Student: The target is D-3-phosphoglycerate dehydrogenase from Pseudomonadota: MNFPEVSLPLHGGRRLMHIHENRPGVLTALNQIFADQGVNIAAQYLQTSARMGYVVIDIEADSDVAEKALLAMKAIPGTIRARLLY

The starting antibody Fv, numbered sequentially along each chain, is: VH: EVQLVESGGGLVKPGGSLRLSCAASGFTFSLNSMNWVRQAPGKGLEWVGRIRSKLFGYPTDYAAPVKGRFTISRDDSKNTLYLQMNSLKSEDTAVYYCTTVYYSASYYNHFIYWGQGTLVTVSS VL: QSVLTQPPSVSGAPGQRVTISCTGSSSNIGSGSNVYWYQQLPGTAPKLIIYGYDKRPSGVPDRFSASKSGPSASLAITGLQAEDEADYYCQSHDSSLNGAPVFGTGTKVTVL

Predicted structure:
């Protein structure tokens, strides 16, 4: 599967990805993770198929905040994979 | 239109108990974390605690001054947030607000809504 | 108990510019956590005037602006008007406290 090119964030940003079953509530749960930590989402790229969703999320936060967000993302029901990319 | 309406405030003696309610509407309550924030007369804003959504199993977090004495709960079927306050002290006298973070459709604009507050007075 | 430090008061004449500082730490503003600003008129609930560290909700005049740098944030009010006389609070979230909200100490703005 070819993914569109995603520009790199500005210096100091963090990039996460989340692959999930295409079910209601996953994107809302992702947003609430960042809302609860007071973290701005700088950019988001979404691509969906009939069975799966794929999202890349850029945040302006340090690595400690990003790693805590990653753990919460993995706990969302329907998660297939979540990674901190940088 | 998001609305948050607190109720249940009043006068109580030290050592007493009160239960506050926050009726919510205009958003999907069951998906949002909810907070309590208080403001003593003439003082600043102080976070009291938070309860997260059913998705995460309703975990709660509390500020140190209230931990062990206050309990936050919610009833998603009634769109209602609760604050049970036990062993009240004079320093708990404040206006109590419920708040929620509401995300925008763009996922990077988080807006915060506040209720009007309910006054709790702890006095002999 | 984390708190964000603000000056207790600032003042200005009508038409002037005032600024309010909000100093946090590496675990809140300095970690990249969002910054919110509230205006509170006497006897009312706080009103959100800045979110996303520099964005205004609909209906908030553009004479209100904000910025952040490192562990600190700033609110500016230009063209100061009598109705701007109020208390102002900043807010962030603290990562060392599992993202708990932390509020500023508050600043009274007086219009001379």
């Amino acid at each position: 599967m070819n993914f569109p090119e995603v520009s790199l964030p500005l210096h100091g940003g963090r990039r996460l990805m989340h692959i999930h079953e295409n079910r209601p509530g996953v994107l809302t749960a992702l947003n609430q993770i960042f809302a609860d930590q007071g973290v701005n989402i700088a950019a988001q790229y979404l691509q969906t198929s009939a069975r799966m969703g794929y999202v890349v999320i850029d945040i302006e936060a340090d690595s400690d905040v990003a790693e805590k967000a990653l753990l919460a993302m993995k706990a969302i029901p329907g998660t297939i994979r979540a990674r901190l990319l940088y | 239109e998001v609305q948050l309406v607190e109720s249940g405030g009043g006068l109580v003696k030290p050592g007493g108990s009160l239960r506050l309610s926050c009726a919510a509407s205009g958003f999907t309550f069951s998906l949002n974390s909810m907070n309590w924030v208080r403001q003593a007369p003439g003082k600043g804003l102080e976070w009291v605690g938070r309860i997260r959504s059913k998705l995460f199993g309703y975990p709660t977090d509390y500020a140190a001054p209230v931990k062990g004495r206050f309990t936050i709960s919610r009833d998603d079927s009634k769109n209602t947030l609760y604050l049970q306050m036990n062993s009240l002290k004079s320093e708990d006298t404040a206006v109590y607000y419920c708040t929620t973070v509401y995300y925008s459709a763009s996922y990077y604009n988080h807006f915060i809504y506040w209720g009007q507050g309910t006054l709790v007075t702890v006095s002999s | 108990q984390s708190v964000l430090t603000q000056p207790p008061s600032v003042s200005g004449a009508p038409g002037q510019r005032v600024t309010i500082s909000c100093t946090g730490s590496s675990s809140n503003i300095g970690s990249g956590s969002n910054v919110y600003w509230y205006q509170q008129l006497p006897g009312t609930a706080p009103k959100l005037i800045i979110y996303g560290y520099d964005k205004r909700p609909s209906g908030v005049p553009d004479r209100f602006s904000a910025s952040k740098s490192g562990p600190s944030a700033s609110l500016a009010i230009t063209g100061l008007q009598a109705e701007d006389e109020a208390d102002y609070y900043c807010q962030s979230h603290d990562s060392s406290l599992n993202g708990a909200p932390v509020f500023g100490t508050g600043t009274k703005v007086t219009v001379l």

Where do they meet?

Tutor: Mainly along the target's helix from Thr28 to Gln37, the following loop, and the stretch from Glu60 to Lys68. All structures here, and all verdicts on binding, come from computation rather than measurement.

Student: What do heavy-chain Asn32Glu, Ser33Glu and Tyr107Ala do?

Tutor: Predicted affinity falls sharply, and no reliable pose emerges. Heavy-chain Ser33 originally hydrogen-bonds to target Asp36, so glutamate there may be repelled.

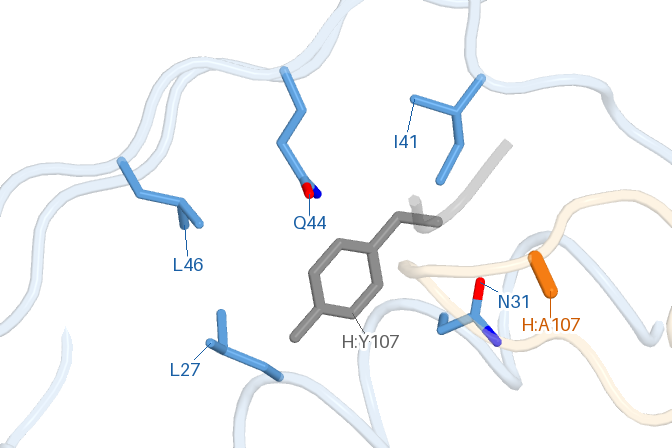
Heavy-chain Tyr107Ala, overlaid on the earlier pose, near target Asn31 and Ile41, with the old side chain gray, the new orange and target residues blue. Here and below, any dashes link polar atoms that lie close in one sampled model; the text counts only contacts that most of the models share.

Student: And heavy-chain Leu55Glu with light-chain Asn34Arg?

Tutor: This variant is predicted to bind far more weakly, with its placement uncertain. Light-chain Asn34 normally nestles against target Gly38 and Asn40, where arginine may not fit.

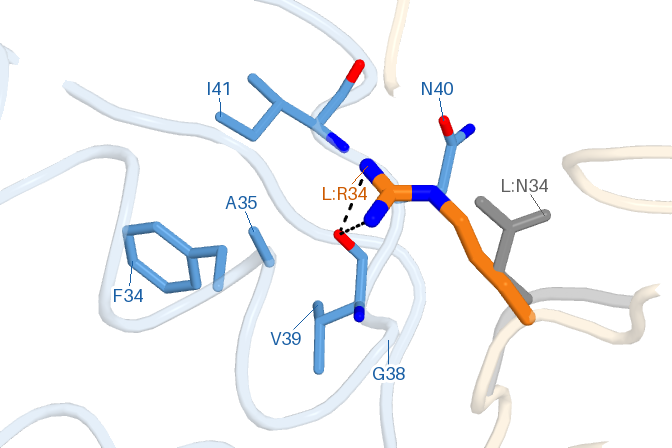
Light-chain Asn34Arg near target Gly38 and Asn40.

Student: What about heavy-chain Leu31Ser and Ser33Asn?

Tutor: They are predicted to be harmless. Heavy-chain position 31 still touches target Thr28, while asparagine, small and polar like serine, keeps the hydrogen bond to target Asp36 and also bonds to Gln32.

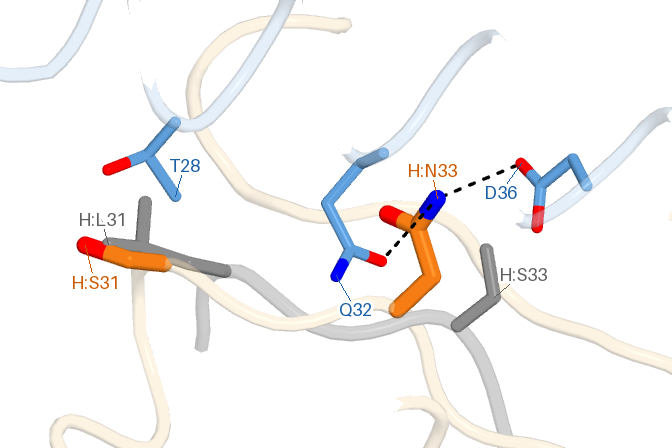
Heavy-chain Ser33Asn and Leu31Ser with target Thr28, Gln32 and Asp36.

Student: Heavy-chain Ser33Pro and Tyr103Leu, plus light-chain Gly52Ser?

Tutor: Predicted affinity is lower, without a dependable pose. Proline cannot donate serine's hydrogen bond to target Asp36, and leucine may not reproduce tyrosine's fit against target Asn31.

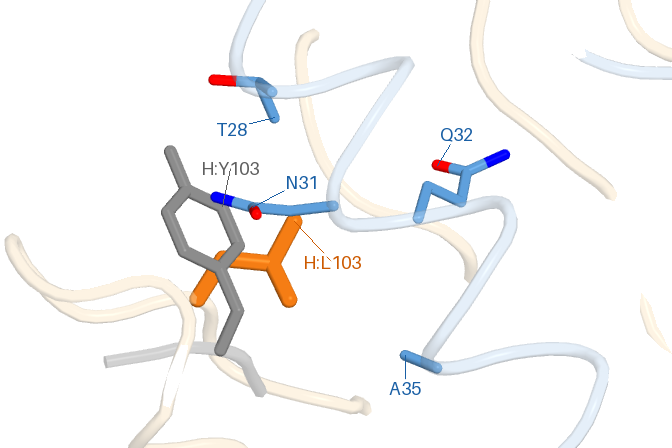
Heavy-chain Tyr103Leu near target Asn31 and Ala35.

Student: How about heavy-chain Ser33His and Tyr103Ser?

Tutor: They are predicted to diminish binding. The pose is again unclear; histidine may crowd target Asp36, or serine may be too short to reach target Asn31.

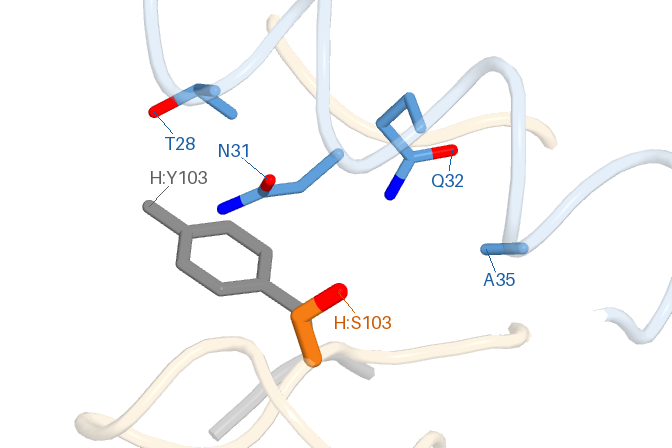
Heavy-chain Tyr103Ser near target Asn31 and Ala35.

Student: Heavy-chain Tyr107Phe and Tyr108Ser, with light-chain Ser31Gly?

Tutor: Predicted affinity hardly moves. The phenylalanine gains contact with target Asn31, while the light chain loses a backbone hydrogen bond to target Asp62, perhaps an even trade.

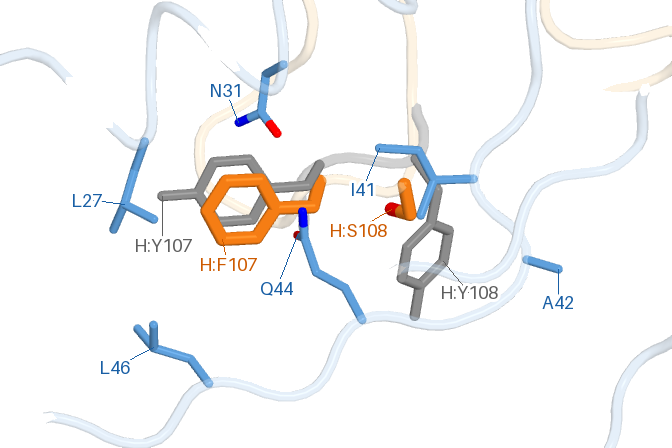
Heavy-chain Tyr107Phe and Tyr108Ser near target Asn31 and Ile41.

Student: What happens with heavy-chain Arg52Leu and light-chain Ser96Tyr?

Tutor: Predicted affinity holds steady. The arginine's salt bridge to target Asp36 disappears and the tyrosine finds no lasting partner, so the contacts leave this tolerance unexplained.

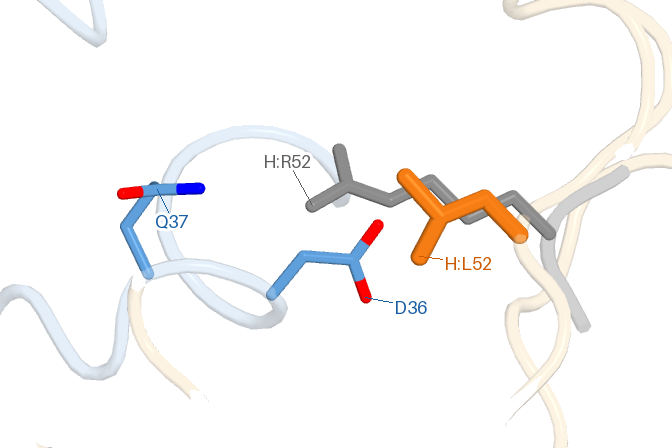
Heavy-chain Arg52Leu near target Asp36 and Gln37.

Student: And heavy-chain Leu31Asp with light-chain Ser33Ala?

Tutor: Predicted affinity rises, making this the current lead. Aspartate meets target Thr28 as leucine did, and alanine only grazes target Gly38. The benefit may be indirect: light-chain Tyr53 now rests against target Glu60, and light-chain Asn98 adds a hydrogen bond to target Gln37.

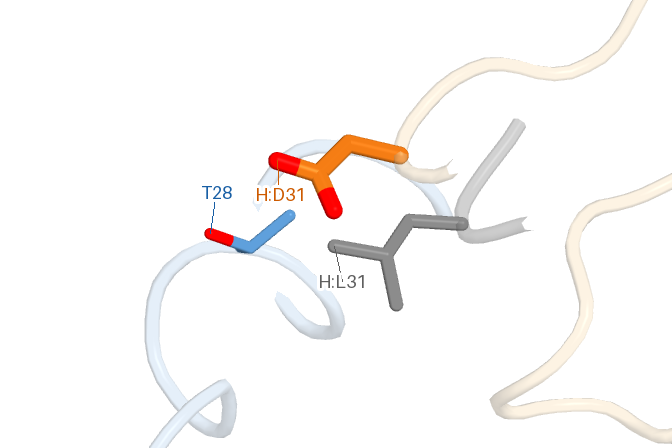
Heavy-chain Leu31Asp beside target Thr28.

Student: From there, heavy-chain Asp31Gln and Arg52Ala?

Tutor: The pair is predicted to be harmful. Glutamine still touches target Thr28, but alanine gives up the packing and salt bridge with target Asp36, and light-chain Tyr53 leaves target Asn40 and Glu60. Since leucine was tolerated earlier, lost charge alone seems an insufficient explanation.

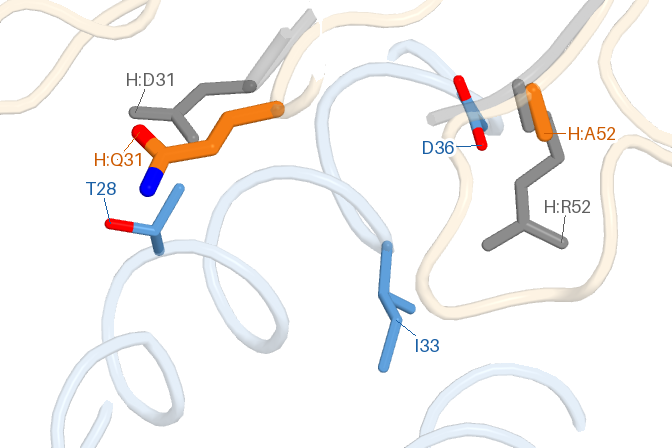
Heavy-chain Asp31Gln and Arg52Ala with target Thr28 and Asp36.

Student: What about heavy-chain Val101Ile and His110Phe?

Tutor: This variant is predicted to bind more tightly and becomes the current lead. Isoleucine stays against target Ala35. Phenylalanine forfeits histidine's hydrogen bond to the target's Val39 backbone but extends its packing from Phe34 and Ala35 to Ile41. Nonpolar side chains plausibly suit this greasy patch.

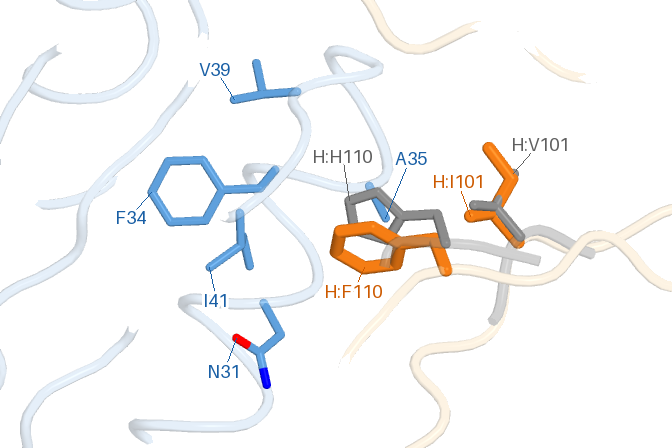
Heavy-chain His110Phe and Val101Ile with target Phe34, Ala35 and Ile41.

Student: Heavy-chain Arg50Ile, Arg52Tyr and Leu55Glu?

Tutor: Predicted affinity is much lower, and no convincing pose remains. Both arginines engaging target Asp36 are gone, and a charge replaces the leucine against nonpolar target Ala29 and Pro77. Either change could be costly.

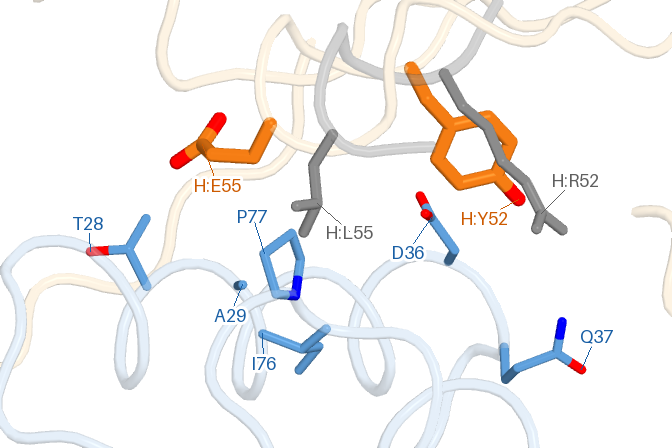
Heavy-chain Arg52Tyr and Leu55Glu, overlaid on the earlier pose, near target Asp36 and Pro77.

Student: And heavy-chain Ser33Gly with Phe110Gly?

Tutor: They are predicted to diminish binding greatly. Stripping these side chains removes serine's hydrogen bonds to target Gln32 and Asp36, along with the ring covering target Phe34, Ala35 and Ile41.

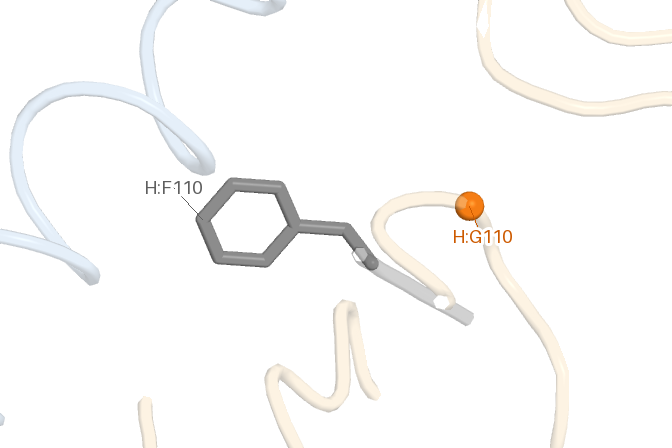
Heavy-chain Phe110Gly, with the old binder overlaid on the new pose and no target residue near enough to draw.

Student: Heavy-chain Asn109Glu with light-chain Ser31Asp?

Tutor: Predicted affinity falls steeply. Where serine made a backbone hydrogen bond with target Asp62, aspartate brings a like charge close, suggesting repulsion. The glutamate also loses asparagine's faint contact with target Asn40.

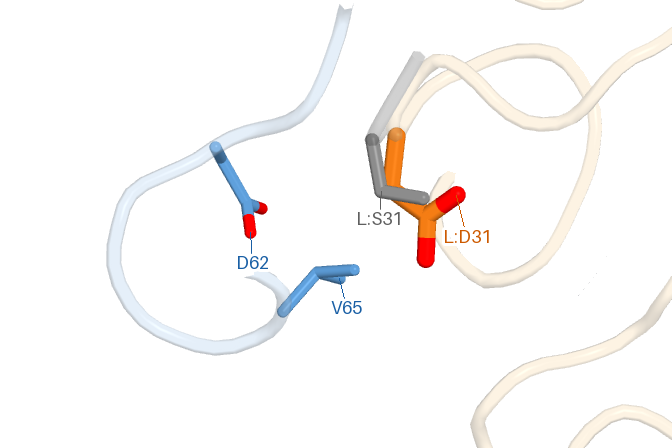
Light-chain Ser31Asp near target Asp62 and Val65.

Student: What do heavy-chain Arg52Asn and light-chain Tyr53Arg do?

Tutor: The variant is predicted to bind more weakly. The new arginine forms a salt bridge with target Glu60 but lacks tyrosine's packing on target Asn40. At target Asp36, asparagine offers just a hydrogen bond in place of packing and a salt bridge.

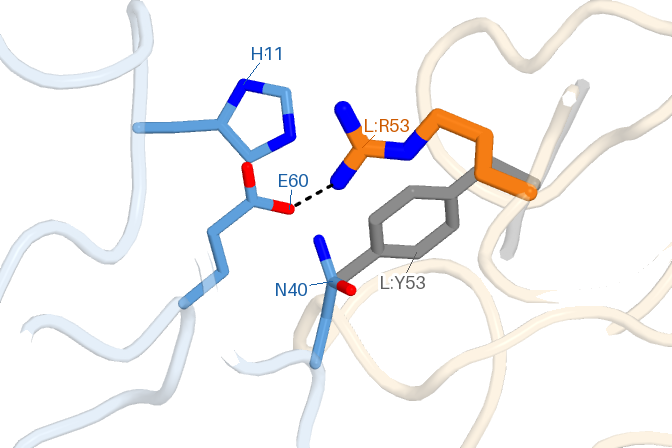
Light-chain Tyr53Arg with target Asn40 and Glu60.

Student: Heavy-chain Asp31Asn and light-chain Gly99Ile?

Tutor: They are predicted to be very harmful. Asparagine keeps touching target Thr28. Isoleucine presses against target Gln37, while hydrogen bonds vanish from light-chain Asn98 to that residue and from heavy-chain Arg50 to the target's Asp36 backbone. Bulk replacing glycine may distort the loop.

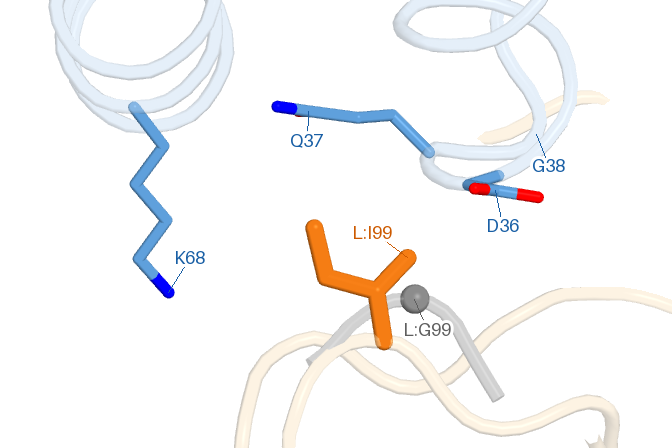
Light-chain Gly99Ile near target Asp36 and Gln37.

Student: How about heavy-chain Asn32Leu and light-chain His93Asn?

Tutor: Predicted affinity is essentially unchanged. Asparagine preserves histidine's packing on target Gln37 and Gly38. Leucine settles against target Gln32, though heavy-chain Ser33 loses its hydrogen bond there.

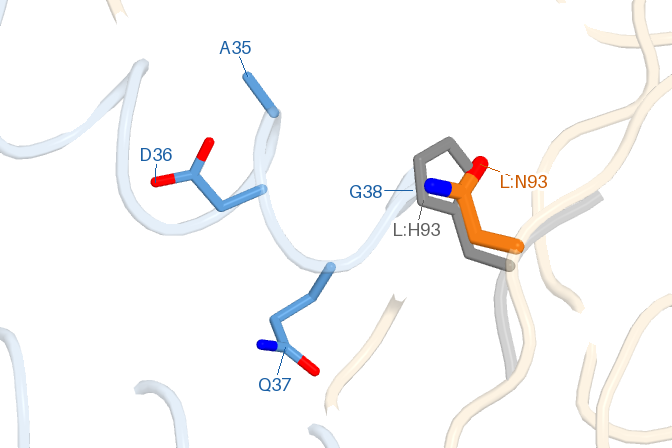
Light-chain His93Asn with target Gln37 and Gly38.

Student: And heavy-chain Asp31Glu with Asn109Tyr?

Tutor: Predicted affinity is lower, although glutamate adds a hydrogen bond to target Thr28. The tyrosine makes no steady contact, and light-chain Tyr53 slips off target Asn40, which may outweigh that gain.

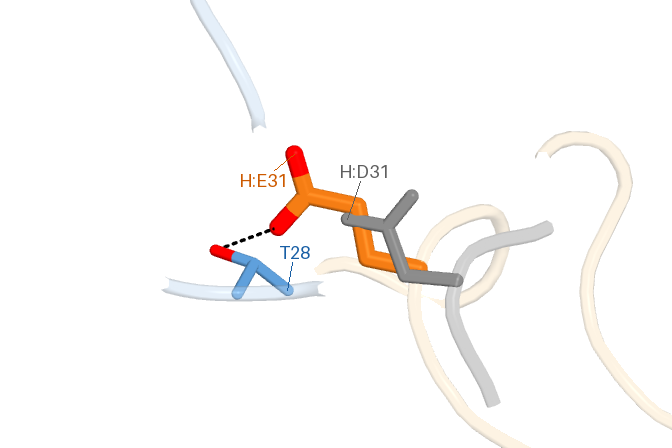
Heavy-chain Asp31Glu beside target Thr28.

Student: What about heavy-chain Leu55Val and Tyr102Leu, with light-chain Ser31Gly?

Tutor: Together they are predicted to boost binding, so they carry forward. Valine keeps the contact with target Pro77 but not Ala29, position 102 stays off the target, and glycine retains the backbone bond with target Asp62. The heavy chain gains contacts with target Gln32 and Gln37, while light-chain Asn98 releases Gln37. No single mutation can take the credit.

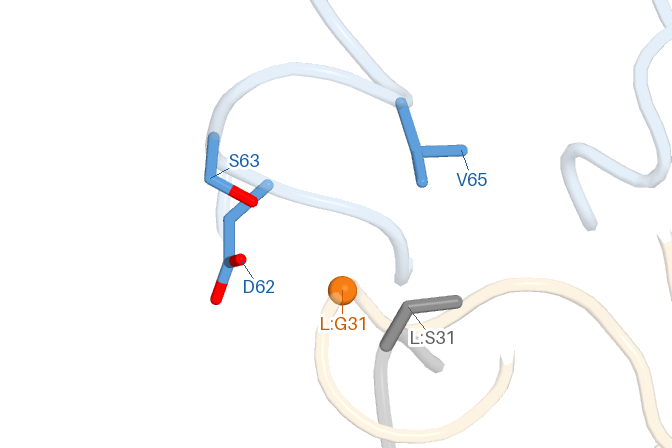
Light-chain Ser31Gly near target Asp62 and Val65.

Student: Which design is best overall?

Tutor: That one, with a confidently modelled interface and far higher predicted affinity than the start. It carries heavy-chain Leu31Asp, Leu55Val, Val101Ile, Tyr102Leu and His110Phe, plus light-chain Ser31Gly and Ser33Ala: VH: EVQLVESGGGLVKPGGSLRLSCAASGFTFSDNSMNWVRQAPGKGLEWVGRIRSKVFGYPTDYAAPVKGRFTISRDDSKNTLYLQMNSLKSEDTAVYYCTTILYSASYYNFFIYWGQGTLVTVSS VL: QSVLTQPPSVSGAPGQRVTISCTGSSSNIGGGANVYWYQQLPGTAPKLIIYGYDKRPSGVPDRFSASKSGPSASLAITGLQAEDEADYYCQSHDSSLNGAPVFGTGTKVTVL

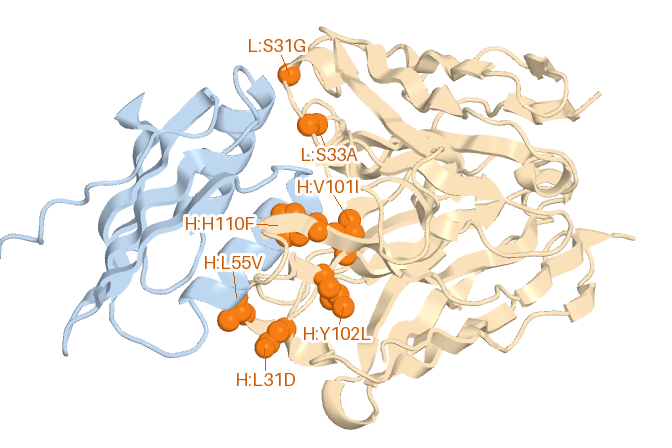
The final complex, with the target pale blue, the binder pale orange and changed side chains as orange spheres.

Student: So what does this target want from a binder?

Tutor: Mutations came in groups, so these are inferences. The predictions favor nonpolar heavy-chain residues over its hydrophobic patches: Ile101 and Phe110 at target Phe34, Ala35 and Ile41, with Tyr103 alongside, and Val55 and Phe56 around target Ile76 and Pro77.

For target Gln32 and Asp36, they favor a small hydrogen-bonding side chain at heavy-chain 33, supported by heavy-chain Arg50 and Arg52, though leucine at 52 was tolerated once. Aspartate at heavy-chain 31, beside target Thr28, features in the best designs.

They also favor light-chain Asn34 and Tyr53 at target Gly38, Asn40 and Glu60, and glycine or serine at light-chain 31, whose backbone meets target Asp62. They disfavor acidic residues facing target Asp36, Asp62 or Pro77, bulk at light-chain 34 or 99, and glycines in place of heavy-chain Ser33 and Phe110.